Researcher: The target is ribosomal silencing factor RsfS, from an alphaproteobacterium; the chain used may be only one domain of it.
Target sequence: MEVKDTIKLVQKILEDHKAENIVTVDLRGKTTIGDYMMIASGSSNRQVKALAELIVQNFKNINLPIGKPEGLPEGDWVLIDTGNVIVHLFRPEVRDFYNLEKMWEADLTENSIQNEGSTADH
Starting design, a 94-residue minibinder: SEEEAARKREKRLLVLRAKSYLFILQRVDERELRQKIFNEILETLNKIVPLIPEEERERARRKIEELRGKGIDPEKRAEIERRIGEIIEELEAQ

Structure prediction before any mutation:
């Protein structure tokens, strides 16, 4: 399965089950197809655990390898290694405190699309 | 106790942070970003040390210091990353 299909699958699961603040980070760079990190929040430990279990089950159903989730019993932070995509599921307060995505904040904010169809002439 | 439970939770989350940064380190090729991630791993490991039993702390500090001394030598990338994983697992077990 190509990495883009993995991202779409995980994105859809997260969206369908009401995960919040879904972020995708290209770990190798914008012009290289490589590994990605996906980060999302669940509103409760139960929701974080359910999201993690759904991701694992979907990968197993299509016979894709998936690493054993870390943090699953507790559900305040769950890490899932899908190979080319690492998925992090957090309670919001844990996400804010441990802030894995800060290393990419400059890349995500300064050169991001500011508005769909926006002009770049200012 | 509530204090012991909080300490165990904090250690567990810091271990997850270290594992997460190790995974990232294994995937990132750009040297400046690799250095930043390595530094975050070292900082995270140092935060775990006071959360393990007192009798294990000095050994842990020495291992972390050995790792810091190695740095991110590109010719020893696999060795350095393996050593980080070993230290994380050792701290997790304590």
């Amino acid at each position: 399965m190509e990495v883009k299909d993995t991202i779409k699958l995980v994105q859809k699961i997260l969206e369908d089950h009401k995960a919040e603040n879904i972020v995708t980070v290209d770990l190798r760079g914008k012009t290289t197809i490589g590994d990605y990190m996906m980060i999302a929040s669940g509103s409760s430990n139960r929701q974080v655990k359910a999201l993690a279990e759904l991701i694992v089950q979907n990968f197993k159903n299509i016979n894709l390898p998936i690493g054993k989730p870390e943090g699953l019993p507790e559900g305040d932070w769950v890490l899932i290694d899908t190979g080319n995509v690492i998925v992090h599921l957090f309670r919001p307060e844990v996400r804010d405190f441990y802030n894995l995505e800060k290393m990419w904040e400059a890349d995500l904010t300064e050169n991001s699309i500011q508005n769909e169809g926006s002009t770049a002439d200012h | 106790s509530e204090e012991e439970a909080a300490r165990k939770r904090e250690k567990r989350l810091l271990v997850l942070r270290a594992k997460s940064y190790l995974f990232i380190l294994q995937r990132v090729d750009e040297r400046e970003l690799r250095q930043k991630i390595f530094n975050e791993i070292l900082e995270t490991l140092n935060k775990i040390v006071p959360l393990i039993p007192e009798e294990e702390r000095e050994r842990a500090r020495r291992k972390i210091e050995e790792l810091r001394g190695k740095g991110i030598d590109p010719e020893k990338r696999a060795e350095i990353e393996r050593r980080i994983g070993e230290i994380i697992e050792e701290l997790e077990a304590q």
What do the reported effects rest on?

Modeller: Each one comes from an interface score given by a structure prediction model, so structures and outcomes alike are computed, not measured.

Researcher: Take S20->A first. The binder's S20, on helix 1, packs against the target's L100. What does losing the hydroxyl do?

Modeller: Almost nothing: the design ranks level with the start, so S20 stays. A20 still packs on L100. Elsewhere, the binder's F23 gains contact with the target's L79, and its R27 gains I86 and a salt bridge with D81. Probably this spot asks only for something small.

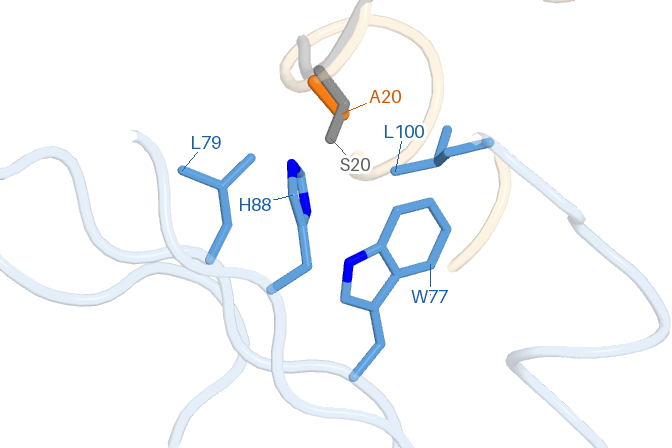
S20->A close-up, with the old side chain in gray, the new one in orange and the target's W77, L79, H88 and L100 in blue. In every panel, a dashed line is a polar contact in that particular model; some don't hold up in repeat predictions, and the text doesn't count them.

Researcher: Next, R17->I, also on helix 1. The binder's R17 lies along the target's W77 and Y98, and its side chain hydrogen-bonds to the backbone of Y98. The target's K102, a like charge, is close by. Does a greasy residue fit better?

Modeller: By the model, this design is far less likely to bind, and the running best is unchanged. No trustworthy placement comes out, so there are no new contacts to read. Isoleucine cannot make the arginine's side-chain hydrogen bond, which may be part of the loss.

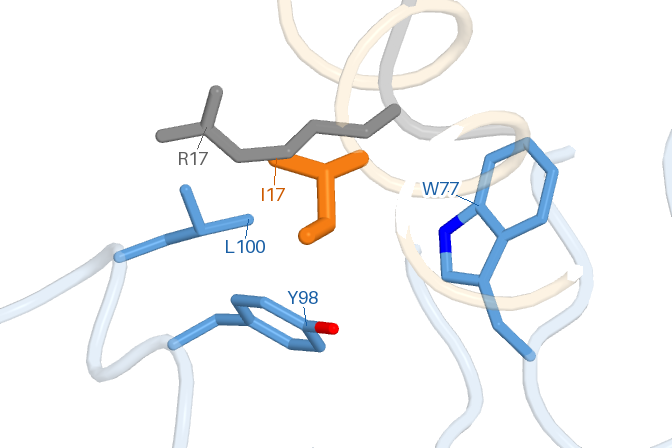
R17->I close-up, with the target's W77, Y98 and L100.

Researcher: Now R27->D, near the end of helix 1. The binder's R27 packs on the target's D35 and forms a salt bridge with it, and its side chain hydrogen-bonds to the backbone of G83. What happens when the charge is reversed?

Modeller: The modelled interface deteriorates severely, and R27 is kept. The prediction offers no dependable pose. The likely reason is charge: an aspartate here would face the target's D35, and like charges repel.

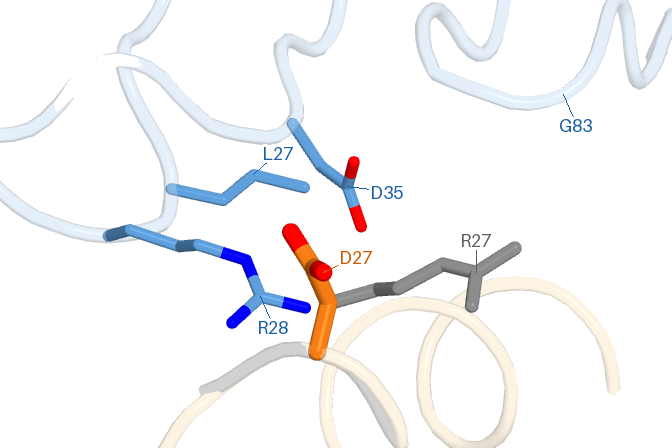
R27->D close-up, the variant laid onto the earlier design's pose, with the target's L27, R28, D35 and G83.

Researcher: Y21->L swaps an aromatic residue for a smaller aliphatic one. In the middle of helix 1, the binder's Y21 packs on the target's L100 and M103. Is leucine enough?

Modeller: Not in this prediction. The design ranks far lower and Y21 stays. The model doesn't settle on a reliable arrangement, so the contacts cannot say why. Leucine is still hydrophobic, so the loss may come from tyrosine's greater size or its ring.

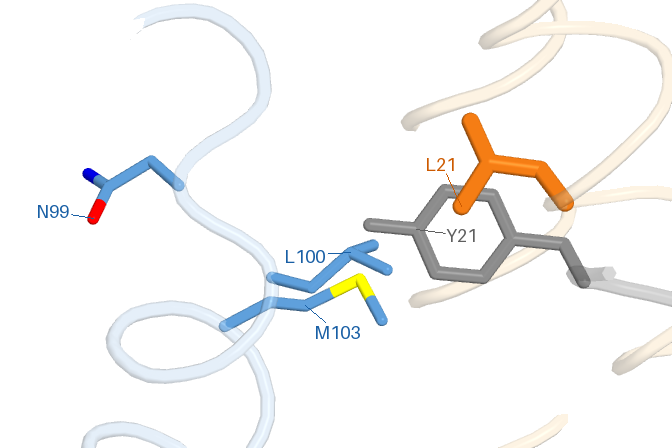
Y21->L close-up, with the target's N99, L100 and M103.

Researcher: With L16->R, the binder's L16, on helix 1, sits against the target's W77 and E70. Could an arginine pair with that glutamate?

Modeller: On paper, yes, but the design ranks far below the running best, which keeps L16. No pose can be trusted, and no such pairing is seen. Placing a charged side chain against the tryptophan, where leucine was packed, is the probable cost.

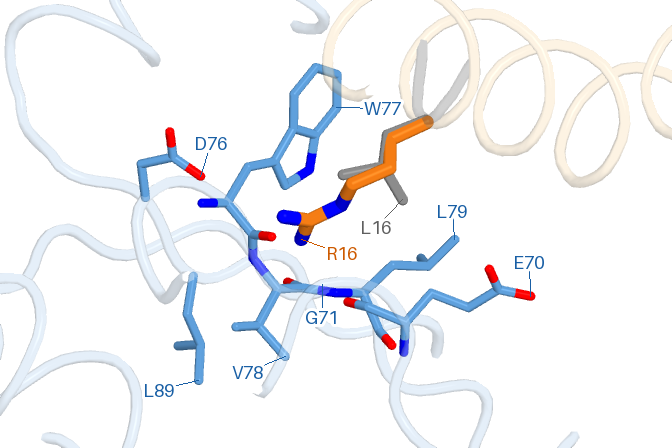
L16->R close-up, the variant laid onto the earlier design's pose, with the target's E70, G71, D76, W77, V78, L79 and L89.

Researcher: L13->R makes the same kind of change one turn earlier on helix 1. The binder's L13 packs between the target's W77 and Y98. How does that fare?

Modeller: It is far less likely to bind, by the model, and L13 remains. Again there is no credible placement to inspect. Both aromatic neighbours suit a hydrophobic partner, so swapping leucine for a charged residue probably gives up that packing.

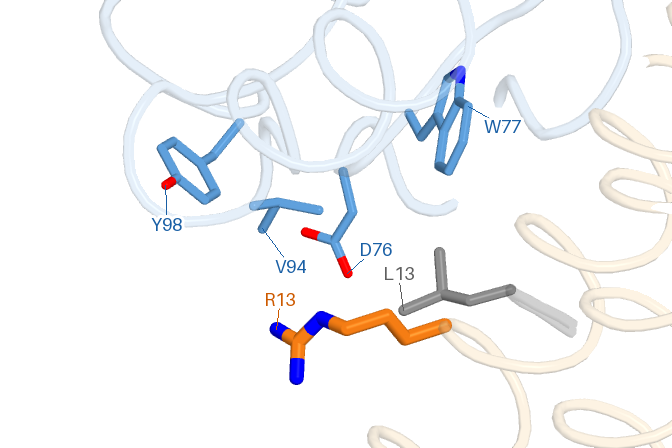
L13->R close-up, with the target's D76, W77, V94 and Y98.

Researcher: F23->K also puts a charge where a hydrophobic residue was. The binder's F23, on helix 1, packs on the target's L27, D81 and I86. What does lysine do there?

Modeller: The modelled interface improves greatly, and F23->K is carried forward into the running best. K23 packs on the target's L79 and D81 and forms a salt bridge with D81. The binder's R27 now also pairs with D81 and packs on I86, while its K36 reaches M103. A plausible reason is that a positive side chain answers D81's negative charge, which phenylalanine could not.

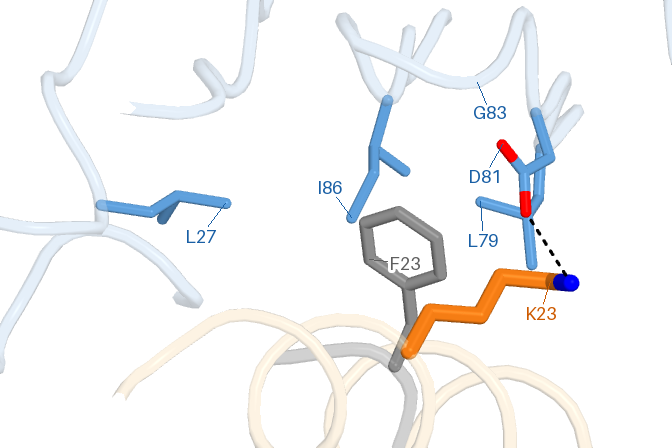
F23->K close-up, with the target's L27, L79, D81, G83 and I86.

Researcher: On that new background, consider E40->Q. On helix 2, the binder's E40 forms a salt bridge with the target's K102 and packs on M103. Glutamine is nearly the same size but neutral. Is the charge needed?

Modeller: The prediction suggests so. This design falls far behind the running best, and E40 is retained. No firm pose emerges. Since size hardly changes, the lost salt bridge is the simplest explanation.

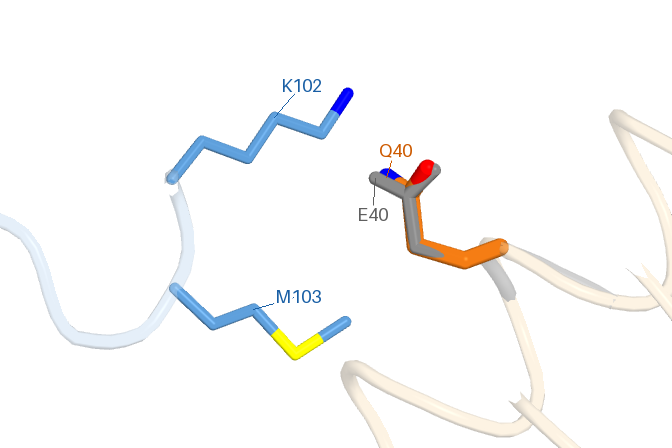
E40->Q close-up, the variant laid onto the earlier design's pose, with the target's K102 and M103.

Researcher: What about E40->R, which turns that salt bridge with the target's K102 into a meeting of two positive charges?

Modeller: It ranks far lower too, so E40 stays. R40 still packs on the target's M103, but the binder's L33, K36 and I37 all lose their contact with that methionine. Repulsion from K102 is a likely cause, and it agrees with the glutamine result: both substitutions remove the negative charge.

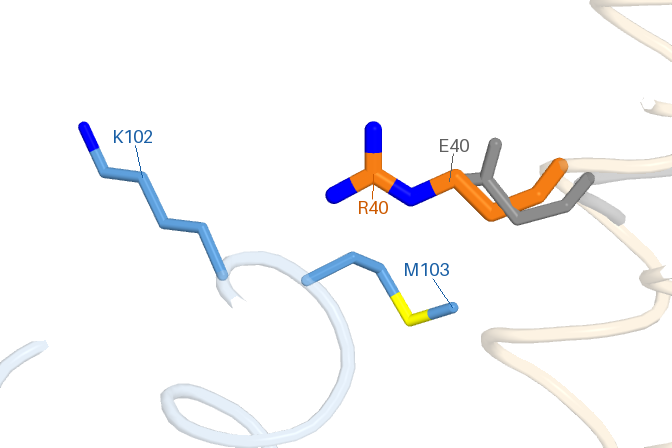
E40->R close-up, with the target's K102 and M103.

Researcher: Back on helix 1, R12->S shortens a long charged residue. The binder's R12 packs on the target's E74 and forms salt bridges with both E74 and D76. Can serine stand in?

Modeller: By the model, the design is far less likely to bind, and R12 is kept. S12 holds no lasting contact with the target. Serine is short and neutral, so it cannot replace the two salt bridges, which probably accounts for much of the drop.

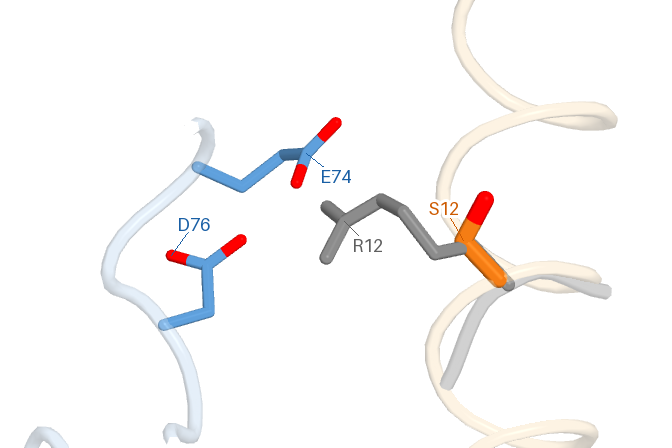
R12->S close-up, with the target's E74 and D76.

Researcher: K19->Y trades charge for an aromatic ring. The binder's K19, on helix 1, packs on the target's E70 and forms a salt bridge with it. Does the ring compensate?

Modeller: No, the modelled interface deteriorates badly, and K19 stays. Y19 only grazes the target's L79, and the pairing with E70 is gone. Contacts from the binder's V28 to L27 and from its K36 to M103 disappear as well. Losing the positive charge opposite E70 is the likeliest reason.

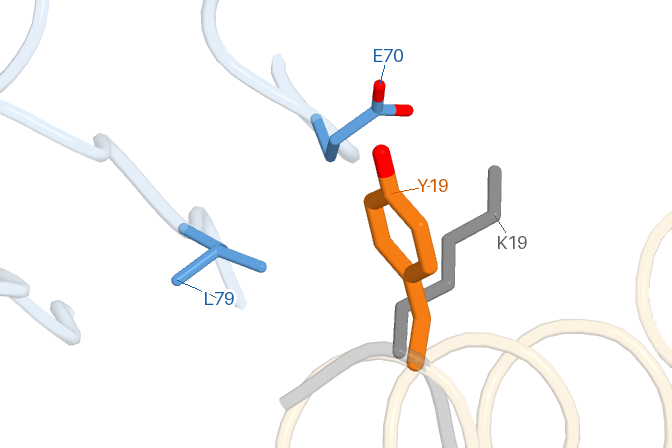
K19->Y close-up, with the target's E70 and L79.

Researcher: I37->T goes from hydrophobic to more polar on helix 2. The binder's I37 packs on the target's M103. What follows?

Modeller: The design ranks plainly higher, though by less than F23->K did, and I37->T joins F23->K in the running best. Oddly, the contacts thin out: T37 makes only slight contact with M103, and the binder's L33 and E40 no longer pack there. The contacts therefore don't explain the gain.

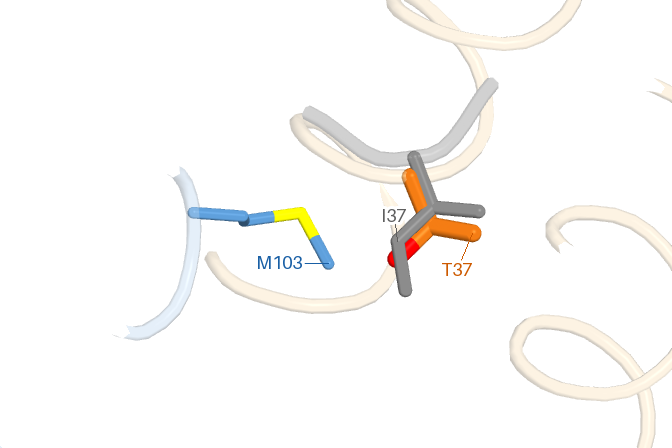
I37->T close-up, with the target's M103.

Researcher: With both substitutions in place, try E10->Y. The binder's E10, on helix 1, has only a marginal contact with the target's Y98. Does an aromatic residue find more to hold?

Modeller: It makes no real difference to the predicted ranking, so E10 stays. Y10 touches Y98 as lightly as the glutamate did. The position seems to lie at the margin of the interface, which would explain its indifference.

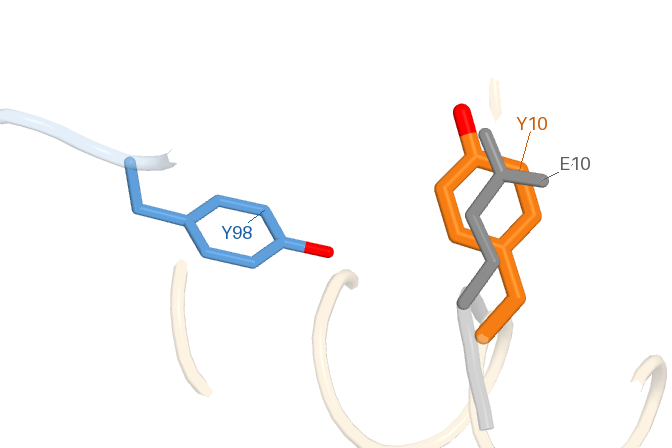
E10->Y close-up, with the target's Y98.

Researcher: R27->Q returns to a position seen before. In the running best, the binder's R27 packs on the target's L27, D35 and I86, has a salt bridge with D81, and uses its side chain to hydrogen-bond to the backbone of G83. Is a neutral polar residue sufficient?

Modeller: It ranks far lower, and R27 remains. The binder shifts on the target, Q27 keeps no stable contact, and the binder's K19 loses its packing on E70. Like aspartate, glutamine lacks the positive charge, so the acidic surroundings probably favor arginine specifically over both.

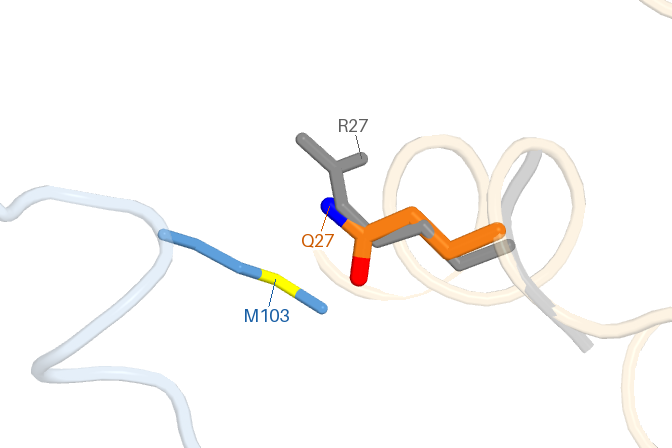
R27->Q close-up, the old binder laid onto the new pose, with the target's M103.

Researcher: R17->F also revisits a position. The binder's R17 now packs on the target's W77 and Y98, with no hydrogen bond listed. Would an aromatic ring do better there than isoleucine did?

Modeller: No, this design is also far less likely to bind, by the model, and R17 is kept. Yet F17 packs on W77, Y98 and L100, more than the arginine touches. The only listed loss is between the binder's R27 and the target's L27. Contacts alone don't account for the fall; what isoleucine and phenylalanine share is the lack of a polar, charged end.

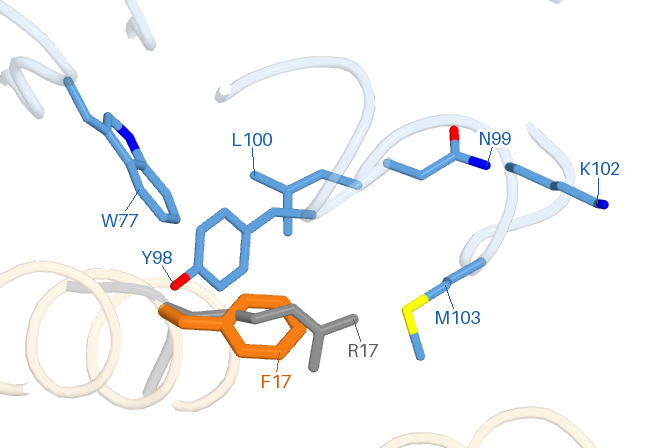
R17->F close-up, with the target's W77, Y98, N99, L100, K102 and M103.

Researcher: And I24->W? The binder's I24, on helix 1, packs on the target's M37 and W104. Does a larger hydrophobic side chain help?

Modeller: The modelled interface becomes far worse, so I24 stays. W24 touches more of the target: L27, D35, Y36, M37, I86 and W104. In exchange, the binder's Y21 loses L100 and its R27 loses L27. Tryptophan is probably too bulky here, displacing neighbours that matter.

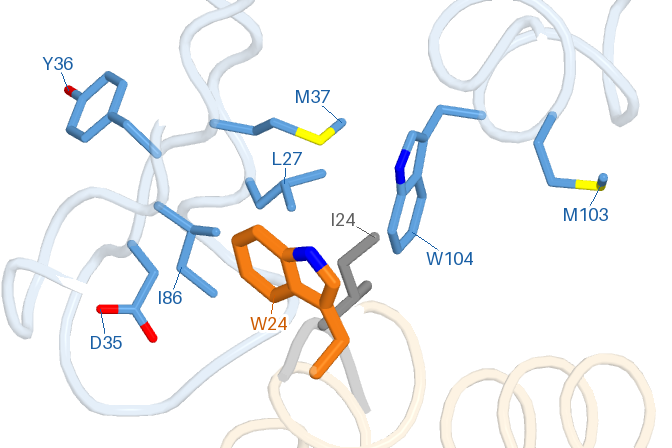
I24->W close-up, with the target's L27, D35, Y36, M37, I86, M103 and W104.

Researcher: That was the last substitution. Which design comes out on top?

Modeller: The starting design with F23->K + I37->T, which ranks far above the start and has a confidently predicted interface.
Final design: SEEEAARKREKRLLVLRAKSYLKILQRVDERELRQKTFNEILETLNKIVPLIPEEERERARRKIEELRGKGIDPEKRAEIERRIGEIIEELEAQ

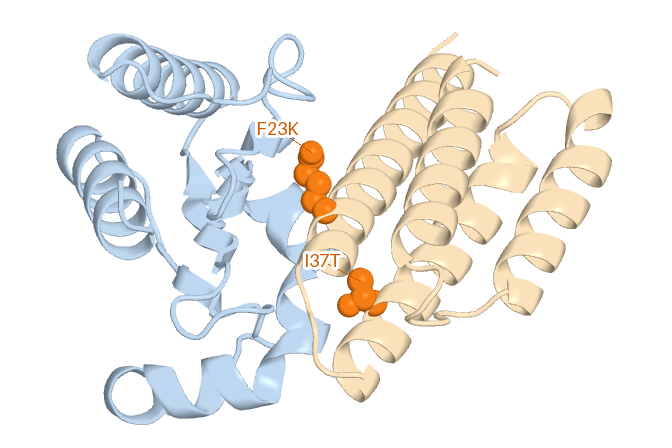
The whole final complex, with the target in pale blue, the binder in pale orange and the side chains that differ from the start as orange spheres.

Researcher: So what does this target want from a binder?

Modeller: The predictions favor a helix 1 that alternates grease and positive charge. L13 and L16 should stay hydrophobic against the target's W77, with Y98 beside L13; arginine fails at both. Y21 suits L100 and M103 better than leucine does. I24 fits beside M37 and W104, where tryptophan seems too large.

The positive charges answer the target's acidic residues: R12 for E74 and D76, K19 for E70, K23 for D81, and R27 for D81 and D35. Avoid neutral replacements at 12, 19 and 27, and an acidic one at 27. Keep arginine at 17 too, though the reason is less clear.

On helix 2, E40 favored its negative charge near the target's K102. That was tested before I37->T, and the final model no longer lists E40's contacts, so the lesson is less certain now. Threonine is favored over isoleucine at 37, for reasons the contacts don't show. Positions 10 and 20 tolerated the one change tried at each.

The broader lesson is to match charge and size to the neighbours: more contacts did not guarantee a better prediction, as R17->F and I24->W both show.